Researcher: The target is FadD13, a long-chain-fatty-acid–CoA ligase from Actinomycetes, possibly just one domain of it. The site spans helices, strands and loops, and the binder is a nanobody.

Target: MSGRDDEMIVSGGENVFPAEVEDLISGHPDVVEAAAIGVDDKEFGARLRAFVVKKPGADLDEDTIKQYVRDHLARYKVPREVIFLDELPRNPTGKVLKRELRKL

Starting nanobody: EVKLVESGGGLVQPGGSLRLSCAASGGNFGMSVMGWYRQTPGKQRDLVADILDESFIMYGDSVKGRFTISRDNTKNTVYLQMNSLKPEDTAVYYCARDDYSSEDPRTGNFKYWGQGTQVTVSS

Modeller: Structures and outcomes here are computed rather than measured, reflecting how a structure prediction model rates each variant's interface. Numbering runs sequentially along each chain, without an antibody scheme.

Researcher: Binder Arg106, in CDR3, has no steady target contact. What does p.Arg106Gly do?

Modeller: It ranks worse, with no reliable placement on the target, so the start remains the parent. Lost contacts don't explain this; glycine may loosen this version of the loop.

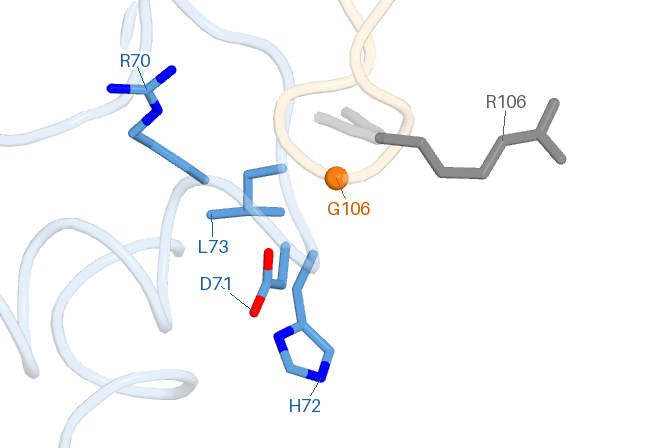
The change p.Arg106Gly on the parent's pose, old side chain gray and new orange, with target Arg70, Asp71, His72 and Leu73 in blue. The close-ups each come from a single predicted structure, whose polar contacts are dashed; only those that persist from model to model count as bonds in the text.

Researcher: In CDR3, Glu103 hydrogen-bonds to target Tyr76 near the like-charged Glu14, while Gly108 has no steady partner. What about p.Glu103Lys/p.Gly108Thr?

Modeller: It ranks about the same and isn't kept. Lys103 forms a salt bridge with target Glu14, but binder Ser101 and Pro105 lose contacts, perhaps cancelling the gain.

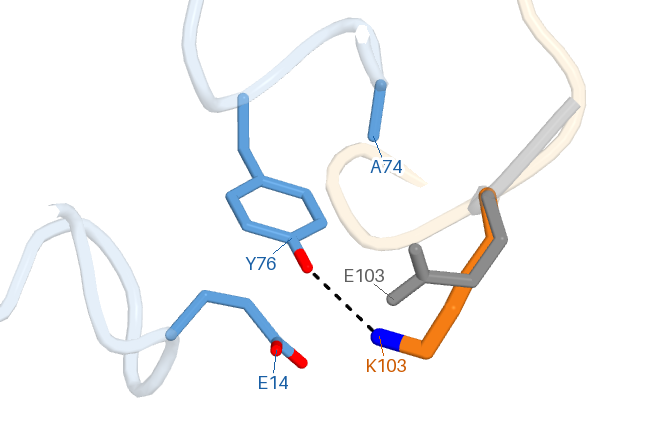
The change p.Glu103Lys beside target Glu14, Ala74 and Tyr76.

Researcher: And p.Phe110Glu, where CDR3 grazes target Arg75?

Modeller: That is predicted to destabilize the complex greatly, leaving the binding mode uncertain. Although glutamate could pair with arginine, the ring may be needed to support the loop.

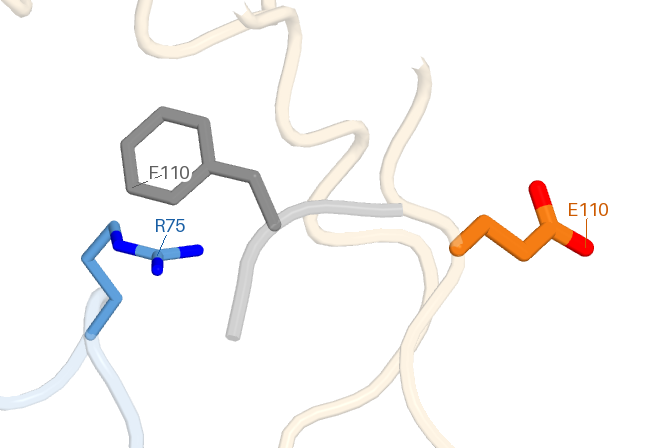
The change p.Phe110Glu on the parent's pose, near target Arg75.

Researcher: Met58 in CDR2 rests against target Gln67 and Arg70. Tyr100 in CDR3 hydrogen-bonds to target Ser11 and Arg80 and touches Gly12, Phe44 and Tyr76. How does p.Met58Gln/p.Tyr100Lys fare?

Modeller: It ranks far worse and cannot be placed reliably. Either change could be responsible, since both replace packing side chains.

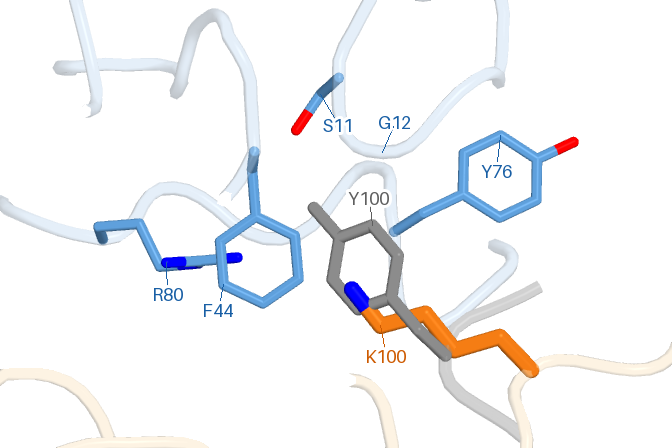
The change p.Tyr100Lys on the parent's pose, among target Ser11, Phe44, Tyr76 and Arg80.

Researcher: What about smaller residues there, p.Met58Ser/p.Tyr100Val?

Modeller: This is expected to be a far weaker binder, again without a dependable pose. Shorter side chains probably cannot reach the same surfaces.

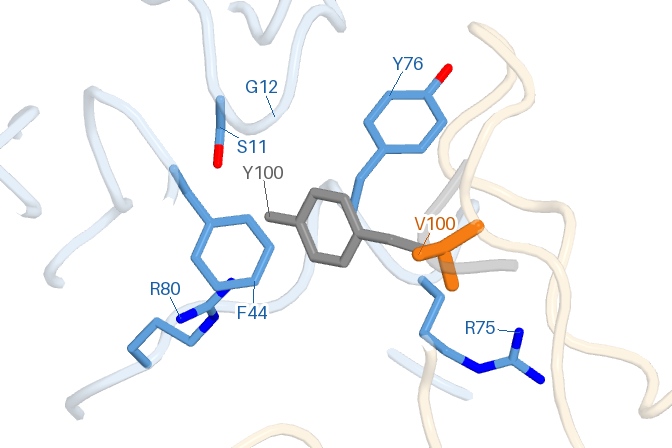
The change p.Tyr100Val on the parent's pose, among target Ser11, Phe44, Tyr76 and Arg80.

Researcher: And p.Met58Asn/p.Thr107Tyr, where CDR3's Thr107 has no steady contact?

Modeller: It ranks far worse, with no clear docking arrangement, despite retaining Tyr100. That suggests position 58 dislikes polar residues, though Tyr107 could contribute.

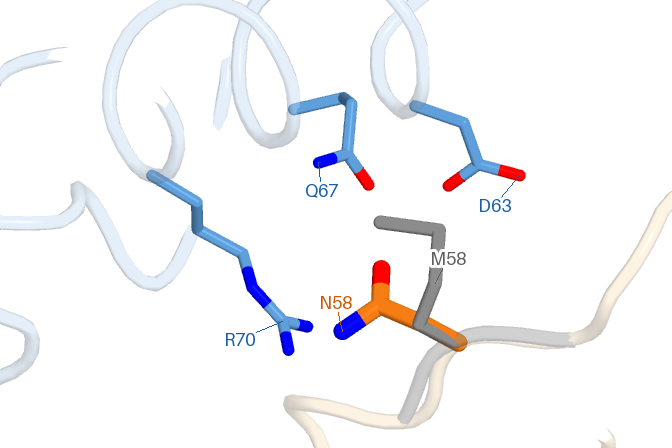
The change p.Met58Asn on the parent's pose, near target Asp63, Gln67 and Arg70.

Researcher: Asp53 in CDR2 forms a salt bridge with target Arg80. What follows from p.Asp53Ile?

Modeller: Strong destabilization is predicted, and the pose becomes uncertain. Isoleucine cannot pair with that charge, which is the likely cost. The start is still the parent.

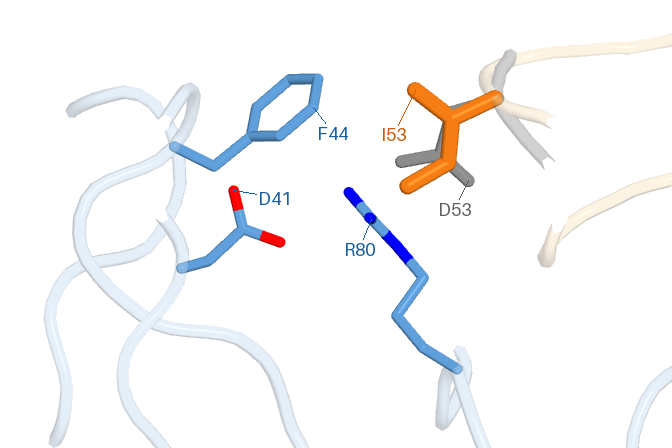
The change p.Asp53Ile on the parent's pose, near target Asp41, Phe44 and Arg80.

Researcher: In CDR1, Gly30 brushes target Phe44 and Val33 lies against Arg75. What about p.Gly30Arg/p.Val33Tyr?

Modeller: It is predicted to stabilize the complex and becomes the parent. Arg30 forms a salt bridge with target Glu43, while Tyr33 keeps the packing and hydrogen-bonds to the backbone of target Arg75 and Tyr76. Either or both could supply the gain.

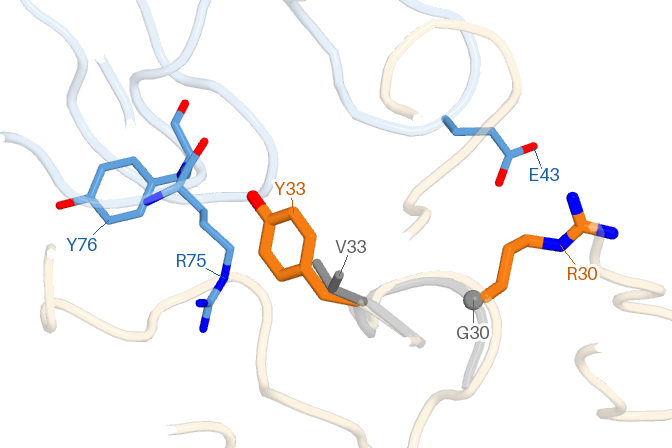
The changes p.Gly30Arg/p.Val33Tyr with target Glu43, Arg75 and Tyr76.

Researcher: Binder Ser101 touches target Glu14, and Glu103 still sits near that charge. How does p.Ser101Gly/p.Glu103Gln compare?

Modeller: It ranks level with the parent, which stays. Gln103 keeps the bond to target Tyr76, while Gly101 makes little contact. Relieving the repulsion seems to offer little.

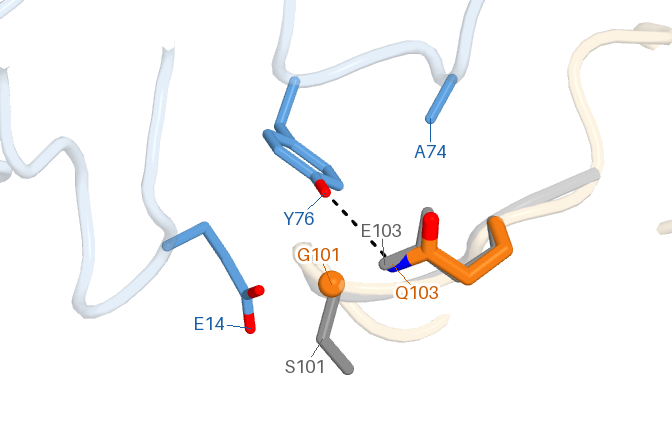
The changes p.Ser101Gly/p.Glu103Gln with target Glu14, Ala74 and Tyr76.

Researcher: Leu52 in CDR2 leans on target Phe44. What does p.Leu52Asp do?

Modeller: A far weaker binder is expected, with no trustworthy pose. Aspartate is probably too short to offer that ring a nonpolar surface while holding its charge clear.

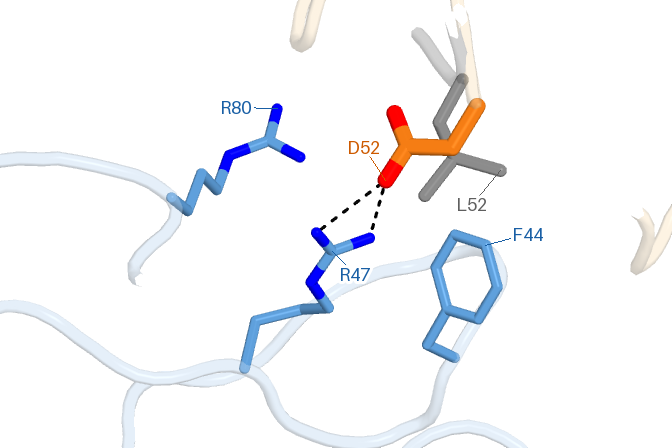
The change p.Leu52Asp with target Phe44, Arg47 and Arg80.

Researcher: And p.Met58Phe, replacing the methionine against target Gln67 and Arg70?

Modeller: It ranks better and is carried forward. Phe58 keeps both contacts and adds target Lys66, while binder Ser102 gains a hydrogen bond to target Arg75. The ring plausibly covers more of the hydrocarbon stems of these helical side chains.

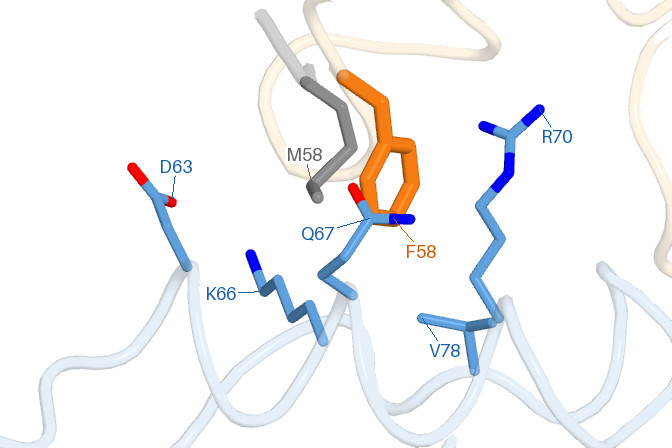
The change p.Met58Phe with target Lys66, Gln67 and Arg70.

Researcher: Binder Tyr100 links target Ser11 and Arg80, and CDR3's Pro105 touches target His72 and Leu73. What about p.Tyr100Thr/p.Pro105Lys?

Modeller: It is predicted to destabilize the complex. Thr100 only hydrogen-bonds to the backbone of target Gly12, and Lys105 lies against Tyr76 instead. Losing the tyrosine's broad network is a likely cause, though neither change is isolated.

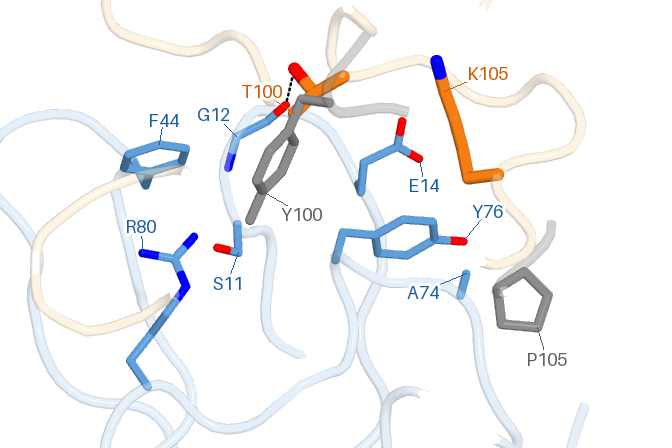
The changes p.Tyr100Thr/p.Pro105Lys with target Ser11, Gly12, Phe44, Tyr76 and Arg80.

Researcher: Binder Phe58 covers target Lys66, Gln67 and Arg70. How does p.Phe58Asn fare?

Modeller: It ranks far worse, so phenylalanine stays. Asn58 only skims target Gln67 and Arg70. This single change supports the inference that the position needs nonpolar bulk.

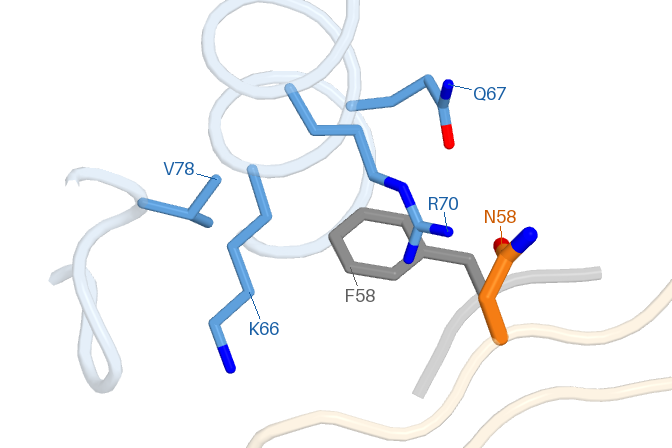
The change p.Phe58Asn with target Lys66, Gln67, Arg70 and Val78.

Researcher: With Pro105 against target His72 and Leu73, and binder Arg106 lacking a steady partner, what does p.Pro105Ile/p.Arg106Gly do?

Modeller: It is expected to be a stronger binder and becomes the parent. Ile105 extends the packing to target Asp71, and Gly106 makes a backbone-to-backbone hydrogen bond with target Arg70. Glycine alone ranks worse in the starting design, so its value seems to depend on context, perhaps on removing the rigid proline next door.

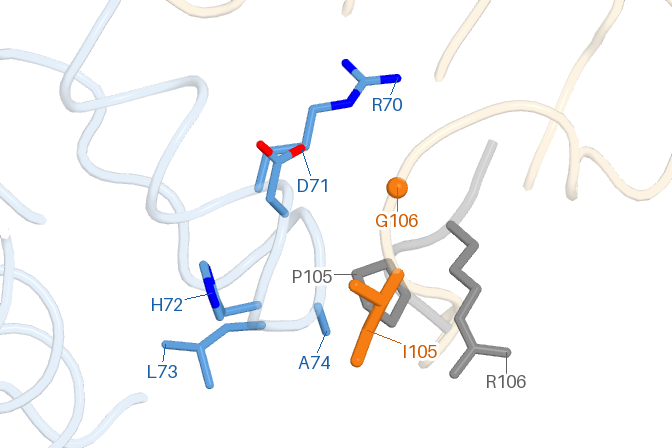
The changes p.Pro105Ile/p.Arg106Gly with target Arg70, Asp71, His72 and Leu73.

Researcher: Binder Tyr33 contacts target Arg75 and the Tyr76 backbone, while Leu52 meets target Phe44. What about p.Tyr33Phe/p.Leu52Tyr?

Modeller: The pair is predicted to destabilize the complex severely. Both residues keep their packing partners, but Phe33 lacks the hydroxyl for the backbone bond. That loss, crowding by Tyr52, or both may be responsible.

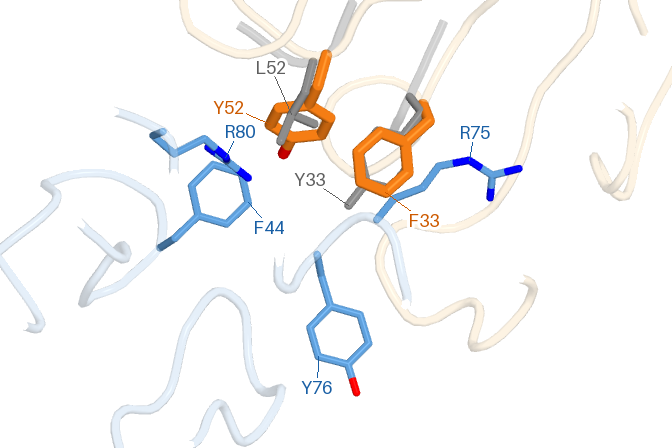
The changes p.Tyr33Phe/p.Leu52Tyr with target Phe44, Arg75, Tyr76 and Arg80.

Researcher: Ser55 in CDR2 hydrogen-bonds to target Lys66 and Arg80, and Asn109 in CDR3 grazes Arg75. And p.Ser55Asp/p.Asn109Asp?

Modeller: Predicted binding is essentially unchanged, so the parent stays. Asp55 gains a salt bridge to target Arg47 but loses the Arg80 hydrogen bond, possibly an even trade. Asp109 has no steady partner.

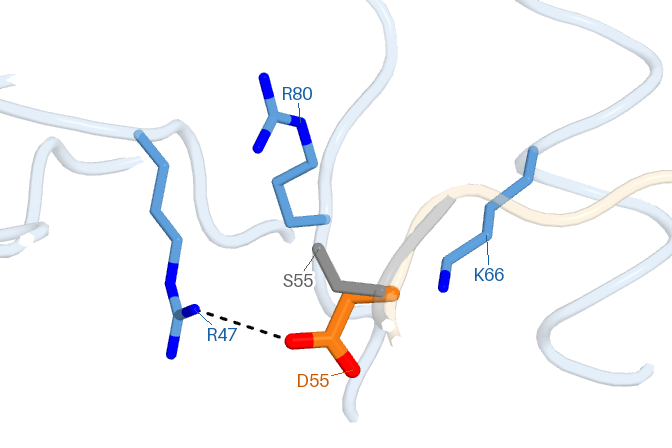
The change p.Ser55Asp with target Arg47, Lys66 and Arg80.

Researcher: Binder Leu52 rests on target Phe44, and Ser101 now only brushes target Glu14 and Tyr76. What of p.Leu52Glu/p.Ser101Arg?

Modeller: It ranks about the same and isn't kept. Glu52 still touches Phe44 and forms salt bridges with target Arg47 and Arg80, while Arg101 pairs with Glu14. Binder Asp53 switches from Arg80 to Arg47, so charge pairs are partly just redistributed. Glutamate's extra length may explain why it is tolerated, unlike aspartate, although Arg101 could be compensating.

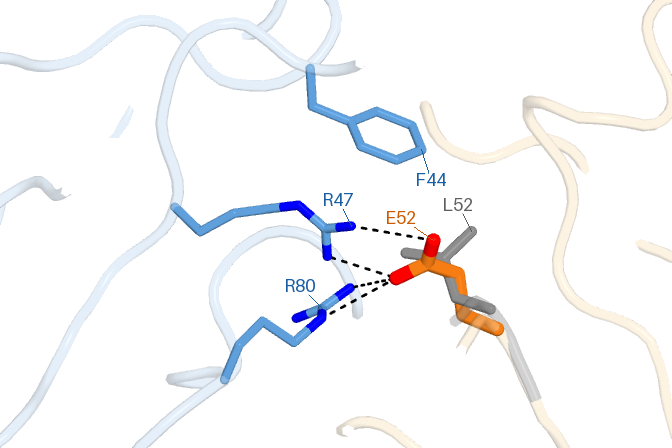
The change p.Leu52Glu with target Phe44, Arg47 and Arg80.

Researcher: Binder Ile105 covers target Asp71, His72 and Leu73, and Phe110 now lies against target Arg75. How does p.Ile105Tyr/p.Phe110Tyr compare?

Modeller: It is expected to bind about as well, and the parent stays. Both tyrosines keep the same partners, suggesting room for them but little use for their hydroxyls.

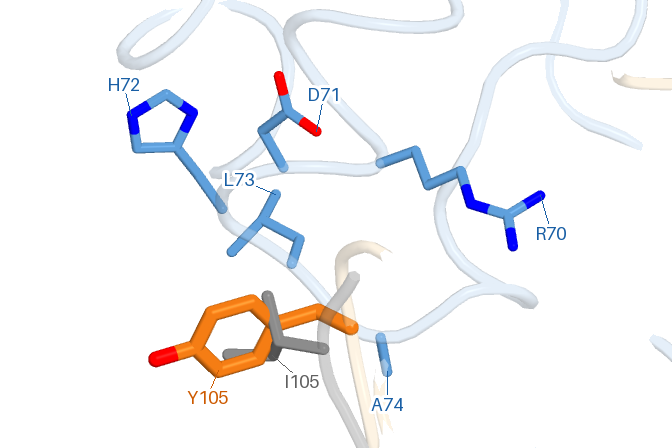
The change p.Ile105Tyr with target Asp71, His72 and Leu73.

Researcher: Which design ranks best overall?

Modeller: The one carrying p.Gly30Arg/p.Val33Tyr/p.Met58Phe/p.Pro105Ile/p.Arg106Gly. It ranks far better than the start, and its interface is confidently predicted.

Its sequence: EVKLVESGGGLVQPGGSLRLSCAASGGNFRMSYMGWYRQTPGKQRDLVADILDESFIFYGDSVKGRFTISRDNTKNTVYLQMNSLKPEDTAVYYCARDDYSSEDIGTGNFKYWGQGTQVTVSS

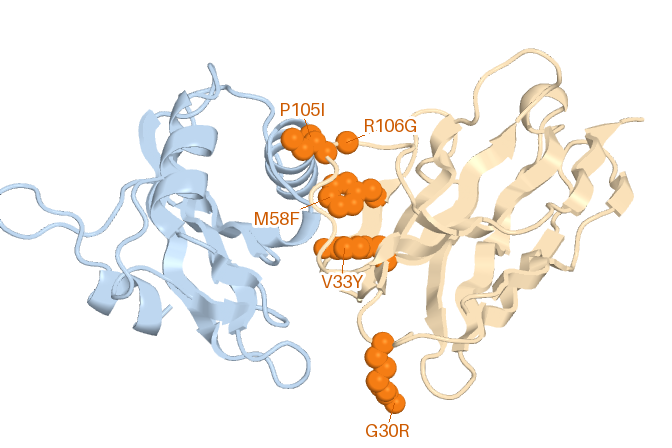
The final complex, target pale blue and binder pale orange, with side chains that differ from the start as orange spheres.

Researcher: What does this target want from a binder?

Modeller: The predictions favor nonpolar packing anchored by polar bonds. In CDR2, that means phenylalanine at 58 against target Lys66, Gln67 and Arg70, aspartate at 53 facing target Arg80, and leucine, or possibly glutamate, at 52 against target Phe44. In CDR1, they favor tyrosine at 33, reaching the target backbone. It arrives together with Arg30, whose salt bridge is absent from the final interface.

In CDR3, they favor tyrosine at 100, an aromatic ring at 110 beside target Arg75, and a bulky residue at 105 paired with glycine at 106. They disfavor small polar residues at 58, aspartate at 52, isoleucine at 53 and glutamate at 110. Every variant replacing Tyr100 also ranks worse, though each carries a second change. Variants adding salt bridges to target Glu14 or Arg47 bring no predicted gain.